Designing an antibody against CbpM

How can an antibody cover a surface where exposed hydrocarbon lies right beside charges of both signs? Burying nonpolar groups is generally favorable, but each polar group stripped of water along the way needs a new partner. This is the problem posed by a largely helical site on the chaperone-modulator protein CbpM from Providencia.

The target sequence is: MEQFAPLTIVDFCVHTGLIEDELYEIVGLGIVQPIEMNNQWLFDEQSIIIVKRAVRLYHELEIDWPGIAMAINLLDQNEILRRENEILRLQLGRFID

The starting antibody Fv is: VH: QVQLQQSGAELVKPGASVKISCKASGVDFTSHFLNWVKQRPGKGLEWIGQITPSSGHTNYNGKFKGKATLTADKSSSTAYMQLSSLSSEDSAVYFCARRLRSGSGGLKDYWGQGTSVTVSS VL: DIQMTQTTSSLSASLGDRVTISCRASQDIDDFLNWYQQKPDGTVKLLIYYADRLQSGVPSRFSGSGSGTDYSLTISNLEQEDIATYFCQQDFQLTLTFGGGTKLEIK

Co-folded model of the target and the binder:
Amino acid sequence: MEQFAPLTIVDFCVHTGLIEDELYEIVGLGIVQPIEMNNQWLFDEQSIIIVKRAVRLYHELEIDWPGIAMAINLLDQNEILRRENEILRLQLGRFID
Amino acid sequence: QVQLQQSGAELVKPGASVKISCKASGVDFTSHFLNWVKQRPGKGLEWIGQITPSSGHTNYNGKFKGKATLTADKSSSTAYMQLSSLSSEDSAVYFCARRLRSGSGGLKDYWGQGTSVTVSS
Amino acid sequence: DIQMTQTTSSLSASLGDRVTISCRASQDIDDFLNWYQQKPDGTVKLLIYYADRLQSGVPSRFSGSGSGTDYSLTISNLEQEDIATYFCQQDFQLTLTFGGGTKLEIK
């Protein structure tokens, strides 16, 4: 399997469709976290997937980037809670039987 | 209008190499990325890999690593794919396709006309 | 790699018919599903991206639907120019994969 080399800001914007100002904003909002090396930002493959999903939501929901950041955080929290609930139900099933 | 012009059909012998070109016009060659796709007769489409011409950054389908080598020449707005150690399984039509992810969240794709490669003794 | 399956390899329909072509992904691809048309002369065009967004210049009789792993392309009011092979493609991952294609013929 080919190993993915990290992308600079310019290449990352080409792959995601962002302009640089938007990228700075969504990094500042915590939507994506770059790797900081030698005074530059690098982005891995996971960052591309995260940002492509965020860009899709941005255009479908038609809300601003701070709203998208909140929506992503709430969706992530919901998934964590859902998985914890499933684990707890399985643990309770051992005792109920 | 964006246009991708590919080089002409190739008839080659087993074990040889071939280099296919894909020239872009009507768009900034360095603001997009290019995909290469294989289609054998009567078969579906198979992604070979992609190149970002601005940086030369490439990603390959693992099946084609060592088989295909992607390059780009920004000064001529031309991308290249070299296929090595050709065998009968490499006989196919090969497409280049430009992809742009727009700032509006859209996707734009333009495909070249295809280049037929025939490997025969 | 994400496998894309189009179980119907060919389909015949009459002019004016409504036709639906199905595509299944081996995992949830979060609507990162594109539809392509390949005409008999070999030319390939993007029809639909993000599962249900029409590409500029594509007739409104084309529509896409679905989510998760199951997606469909619908052609209403079938026209002669719609003779083609239709491919689905995921771009959720950087390794792109295509369905096997569905060849559409008009009776």

All structures and binding effects described here are computed predictions rather than measurements. The prefixes H: and L: mark the antibody's heavy and light chains, numbered sequentially rather than by an antibody convention. Unprefixed residues, such as the histidine H15, belong to the target. Each mutant is made from, and compared with, the best design so far, called the reference.

In the starting model, the first two heavy-chain loops meet F4, L7, D11, V14 and H15, while CDR-H3 reaches from H15 to H59. The light chain faces a helix bearing the nonpolar I48 and I49 and the basic K52, R53 and R56.

The first mutant, H:T52E in CDR-H2, is predicted to diminish binding greatly. The threonine hydrogen-bonds to H15, whereas the mutant cannot be placed reliably on the target, so its contacts are unknown. A plausible inference is that glutamate is too long for this spot and brings negative charge too near D11.

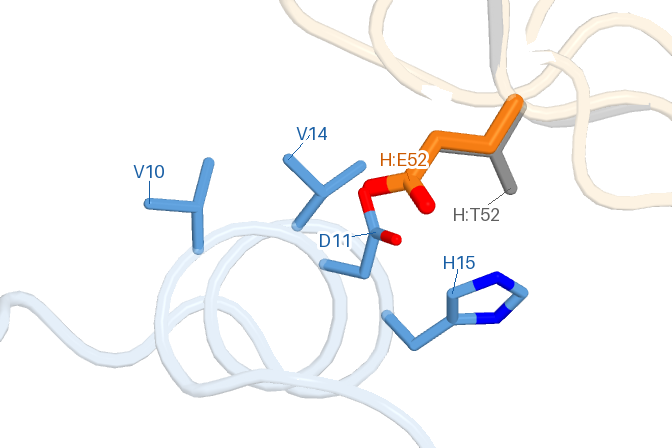
H:T52E is overlaid on the reference pose near V10, D11, V14 and H15, with the old side chain gray, the new one orange and target residues blue. Only one of the repeated predictions is pictured each time, with dashes for its possible hydrogen bonds; the text follows the consensus of the predictions, so the two can differ.

With H:S104N in CDR-H3, predicted binding stays about the same. Both residues hydrogen-bond to H59 through their backbone, which probably explains why the side chain matters little. The reference keeps its serine.

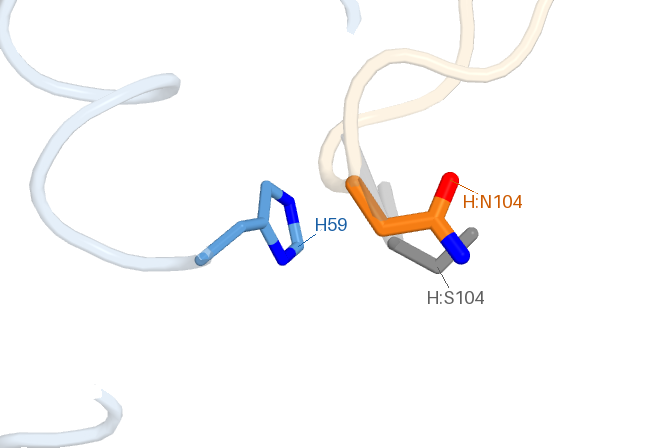
H:S104N is shown beside H59.

The replacement L:L94E in CDR-L3 is predicted to boost binding greatly. Leucine rests against F4, E45 and I48. Glutamate preserves that packing and adds a hydrogen bond to H15, a backbone hydrogen bond to E45 and a salt bridge with K52. Elsewhere, L:D91 also pairs with K52, and H:K65 meets E2. Glutamate seems to suit this mixed patch because its methylene groups cover nonpolar surface while its carboxylate finds polar partners. This mutant becomes the reference.

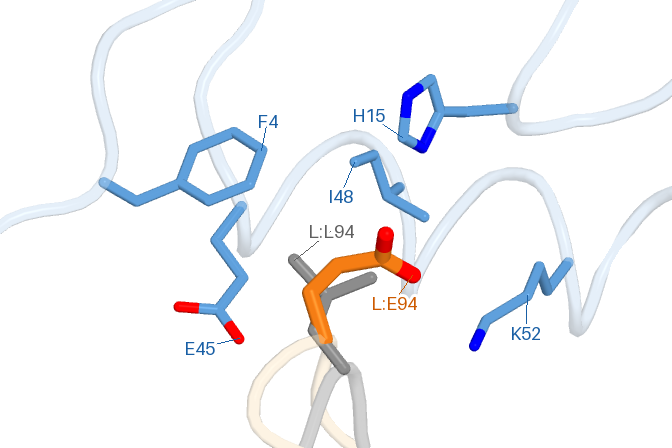
L:L94E is shown among F4, H15, E45, I48 and K52.

Together, H:N59L, H:G103S, H:G105D and L:T95Y are predicted to boost binding. In CDR-H2, H:L59 lies against F4 as the asparagine does, but offers the ring a wholly nonpolar side chain. In CDR-H3, H:S103 retains the backbone hydrogen bond with G17, adds a hydrogen bond to E22 and contacts Y58, while H:D105 gives up the glycine's backbone bond to H59. In CDR-L3, L:Y95 only grazes E2 and E45, like the threonine before it. No single replacement can be credited, and all four pass into the new reference.

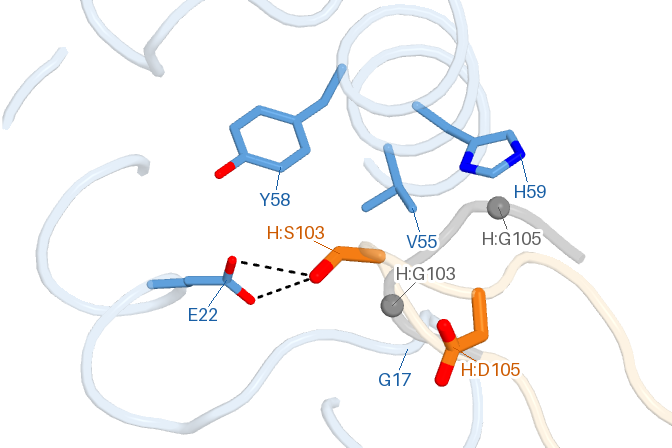
H:G103S and H:G105D are shown with G17, E22, V55, Y58 and H59.

L:Y95F leaves predicted binding essentially unchanged. The tyrosine's contact with E2 and E45 is marginal, and phenylalanine has no lasting contact at all. The hydroxyl therefore appears to contribute little, though the reference retains it.

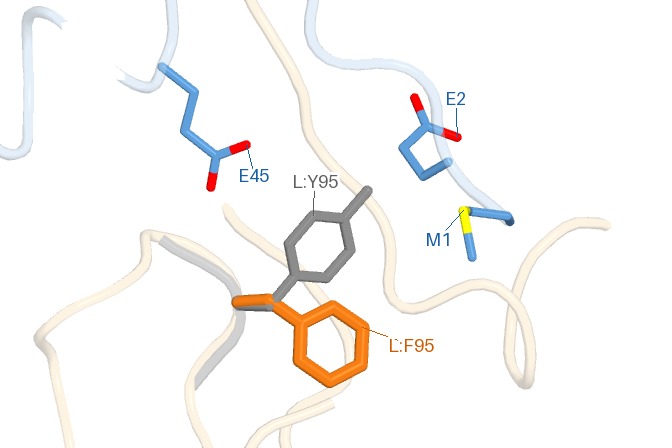
L:Y95F is shown with M1, E2 and E45.

In CDR-H3, H:G106Q is predicted neither to boost nor to diminish binding. Glycine only brushes H59, and glutamine finds no stable partner. Nearby, the loop gains contacts with V55 and H59 but loses the hydrogen bonds from H:R101 to H15 and from H:S103 to E22. These shifts may cancel, and the replacement is not kept.

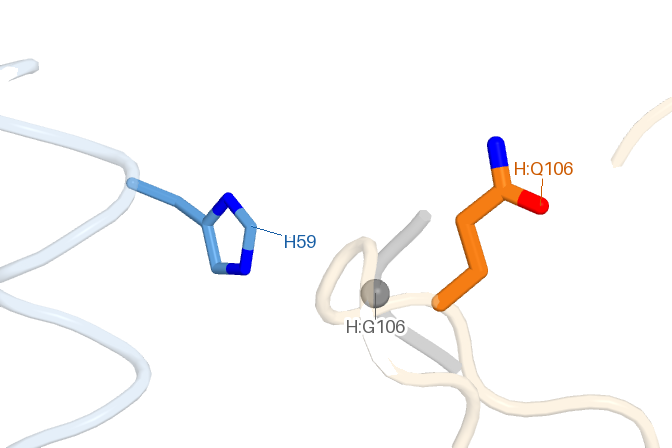
H:G106Q is shown beside H59.

H:R101F, in the same loop, is predicted to diminish binding. Arginine hydrogen-bonds to the H15 backbone and lies against T16 and K52, and of these contacts phenylalanine keeps only K52. Removing a positive charge near a lysine might look attractive, but arginine's reach and polar tip apparently outweigh the repulsion. The lost hydrogen bond is unlikely to be the whole reason, since the previous mutant loses it too. Arginine stays.

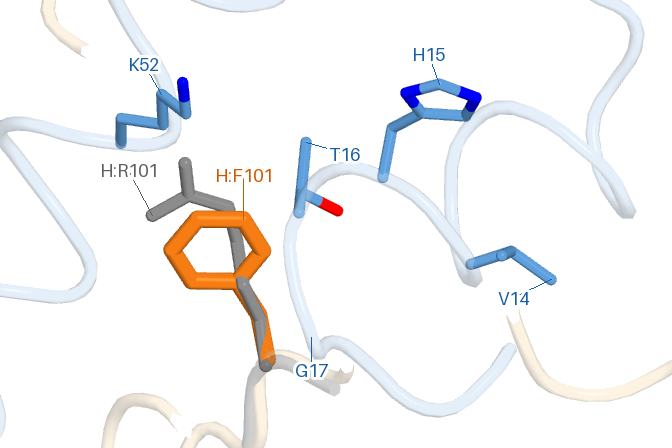
H:R101F is shown with V14, H15, T16, G17 and K52.

Predicted binding holds level with H:S54L in CDR-H2. The serine's hydrogen bond to D11 gives way to leucine packing against V10, so a nonpolar contact seems to compensate for a polar one. The reference is unchanged.

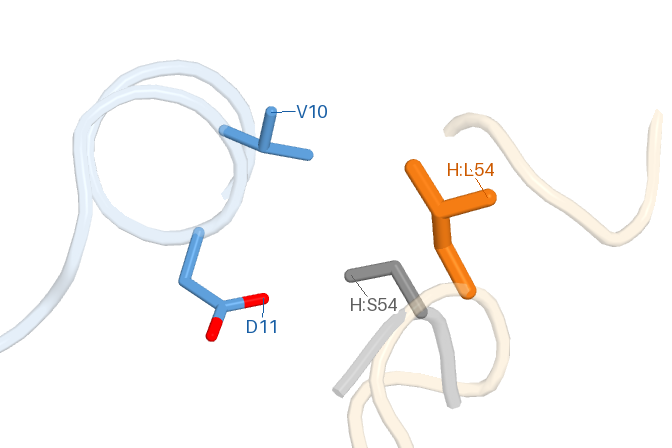
H:S54L is shown beside V10 and D11.

L:D91E in CDR-L3 makes no appreciable difference to predicted binding. Either residue hydrogen-bonds to K52 through its backbone, and the charge is conserved, so the extra methylene apparently offers nothing new. Aspartate remains.

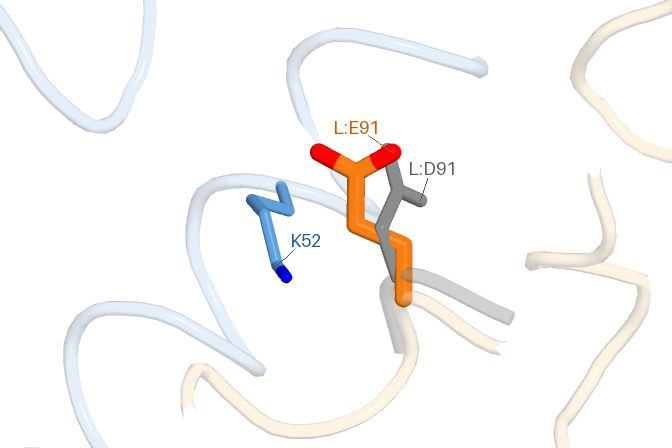
L:D91E is shown beside K52.

Combining H:S54D, H:R101G, H:S103D and L:Y95L is predicted to diminish binding sharply. No trustworthy model of the complex emerges, so only the old contacts can guide us. H:S54 and H:S103 hydrogen-bond to D11 and E22, respectively, and aspartates would face those acids with like charge. Glycine also removes the side chain that reaches the H15 backbone, whereas L:Y95 has little contact to lose. The causes cannot be separated, and the set is discarded.

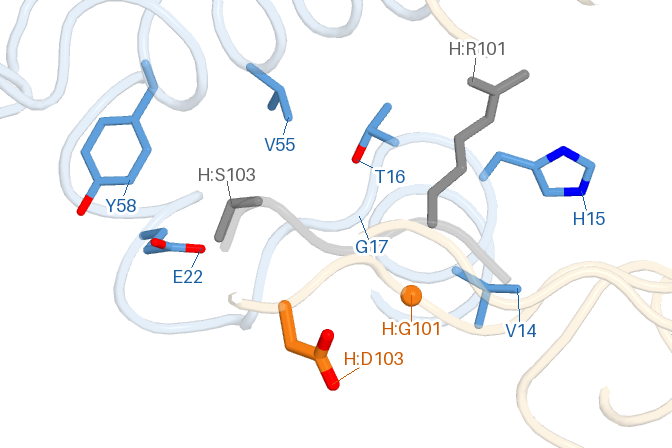
H:S103D and H:R101G are overlaid on the reference pose with V14, H15, T16, G17, E22, V55 and Y58.

A mutant carrying H:H57F, H:L59W, H:R101N and L:Y95N is predicted to diminish binding. H:F57 lies against A5, L7 and D11 but lacks the histidine's hydrogen bond to the A5 backbone. H:W59 supplies such a bond and extends its packing from F4 to L7 and I48. H:N101 still bonds to the H15 backbone but loses T16 and K52, and L:N95 remains peripheral. Meanwhile, the hydrogen bonds from H:T52 to H15 and from H:S54 to D11 disappear. The larger rings may disturb the polar contacts of CDR-H2, although no one replacement can be blamed. None is kept.

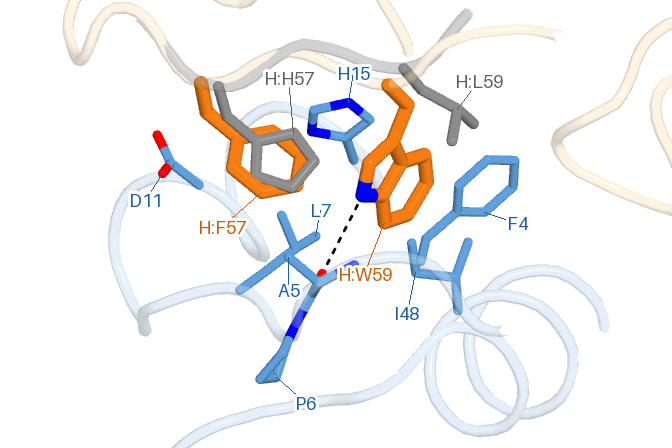
H:H57F and H:L59W are shown with F4, A5, P6, L7, D11, H15 and I48.

H:S102Y in CDR-H3 is predicted to boost binding. Serine scarcely reaches G17, whereas tyrosine settles against V55 and H59. The surroundings adjust: H:R101 shifts its packing from T16 and K52 to H15, H:S103 loses its backbone bond with G17, and L:D91 regains a salt bridge with K52. The benefit plausibly comes from a broad ring covering helix surface that serine cannot reach. This mutant becomes the reference.

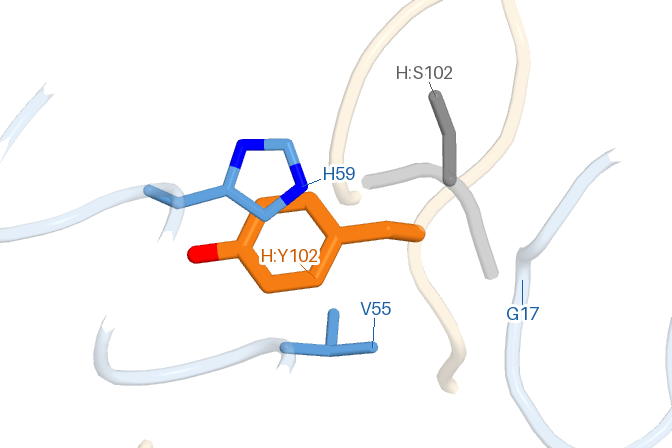
H:S102Y is shown with G17, V55 and H59.

For H:F33L, L:D30W, L:Y50S and L:D91Q together, the prediction is greatly diminished binding. In CDR-H1, H:L33 still contacts V14 and H15. In CDR-L1, L:W30 trades the salt bridge with R53 for packing against R53 and L57, and in CDR-L2, L:S50 nearly loses touch with R56. L:Q91 keeps the backbone bond to K52 but cannot form the salt bridge, although L:E94 picks one up. H:R101 also lets go of H15. Removing acids opposite a basic helix is a reasonable suspect, but these replacements are not tested singly. The reference stands.

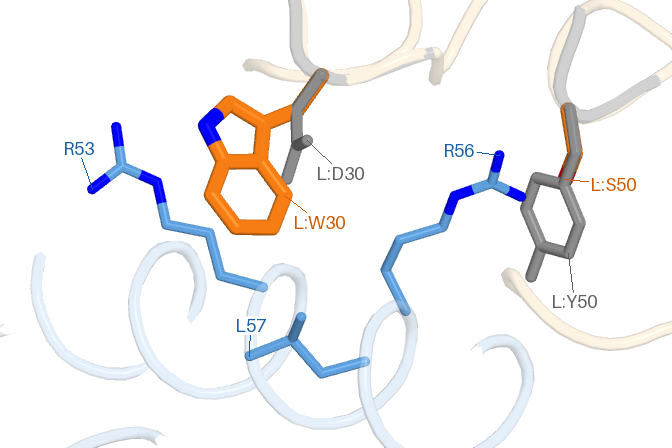
L:D30W and L:Y50S are shown with R53, R56 and L57, with the reference overlaid on the mutant's pose.

L:F32Q in CDR-L1 is predicted to leave binding much as it is. The phenylalanine lies along K52 and R53, while glutamine makes no persistent contact, and the salt bridge from L:D30 to R53 is lost too. The contacts do not explain why this costs so little. Phenylalanine is retained.

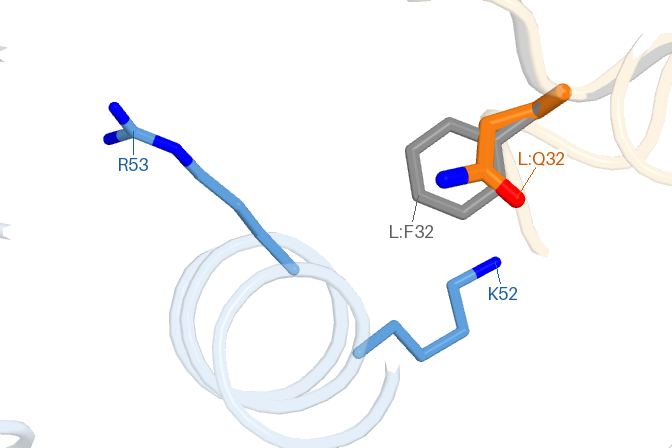
L:F32Q is shown beside K52 and R53.

The set H:S54G, H:L59Y, H:R101K and H:Y102L is predicted to diminish binding. Glycine forfeits the hydrogen bond to D11, and H:Y59 adds Q3 to the existing contacts with E2 and F4. H:K101 touches G17 instead of bonding to the H15 backbone, while H:L102 keeps H59 but exchanges V55 for R56. K52 also loses its salt bridge with L:D91 and its hydrogen bond with the L:F92 backbone. A poorer fit of CDR-H3 is one possible reading, and the set is not adopted.

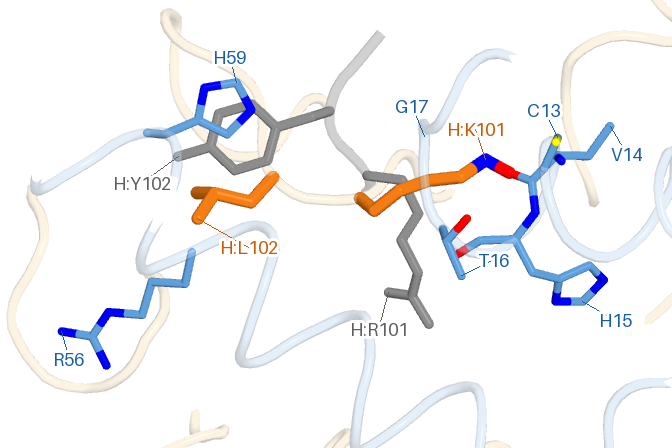
H:R101K and H:Y102L are shown with C13, V14, H15, T16, G17, R56 and H59.

Introducing H:S55N, H:Y102R, L:F32E and L:F92Y is predicted to diminish binding severely. In the reference, H:S55 hydrogen-bonds to D11, H:Y102 covers V55 and H59, L:F32 lies along K52 and R53, and L:F92 meets I49. The mutant has no dependable placement to compare with this. Exchanging aromatic rings for charged groups may sacrifice packing and raise the cost of shedding water, but the cause is unresolved. These replacements are dropped.

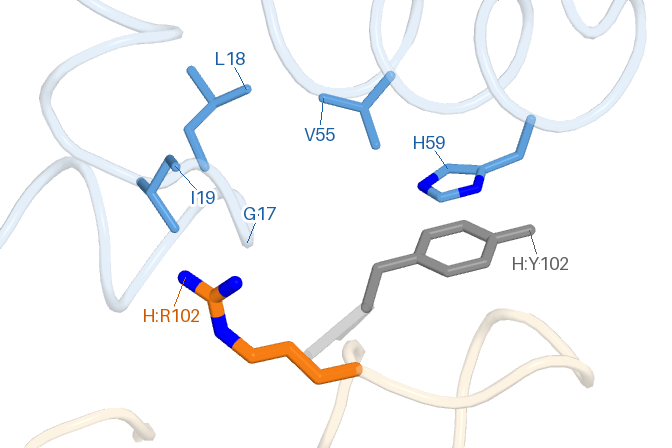
H:Y102R is overlaid on the reference pose with G17, L18, I19, V55 and H59.

The best design overall carries H:N59L, H:S102Y, H:G103S, H:G105D, L:L94E and L:T95Y, which together are predicted to boost binding greatly over the start.

Its sequence is: VH: QVQLQQSGAELVKPGASVKISCKASGVDFTSHFLNWVKQRPGKGLEWIGQITPSSGHTLYNGKFKGKATLTADKSSSTAYMQLSSLSSEDSAVYFCARRLRYSSDGLKDYWGQGTSVTVSS VL: DIQMTQTTSSLSASLGDRVTISCRASQDIDDFLNWYQQKPDGTVKLLIYYADRLQSGVPSRFSGSGSGTDYSLTISNLEQEDIATYFCQQDFQEYLTFGGGTKLEIK

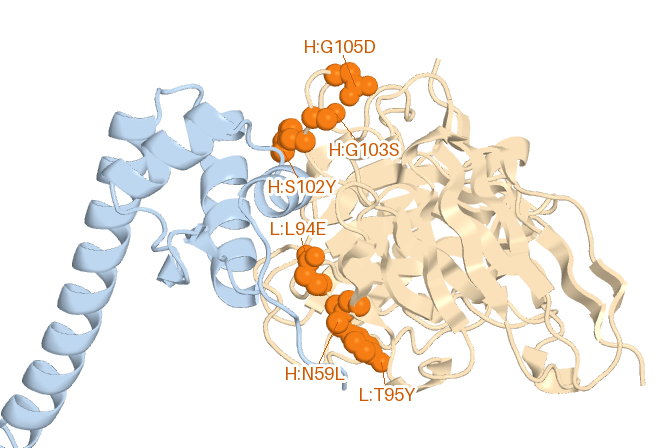
The whole final complex is shown with the target pale blue, the antibody pale orange and the side chains that differ from the start as orange spheres.

What does CbpM want from a binder? The predictions most clearly favor glutamate at L:94, where one side chain can pack against F4 and I48 and hydrogen-bond to H15 close to K52, and tyrosine at H:102, where a ring covers V55 and H59. They also favor keeping the small, polar H:T52 and the long H:R101, both hydrogen-bonded to H15. Leucine at H:59 and serine at H:103 have support only as part of a group.

Around this core, the favored model places H:F33 against V14 and H15, L:F92 against I49, and serines beside D11. The acids L:D91, L:D30 and L:D31 face K52, R53 and R56, though their individual worth is not established. Positions H:54, H:104, H:106, L:32 and L:95 each tolerate the single replacement tried, and L:91 accepts either acid. The predictions argue against glutamate at H:52 and phenylalanine at H:101. Less certainly, because the evidence comes from combined replacements, they also discourage putting acids beside D11 and E22, crowding CDR-H2 with larger rings, and stripping away the acids that face the basic helix.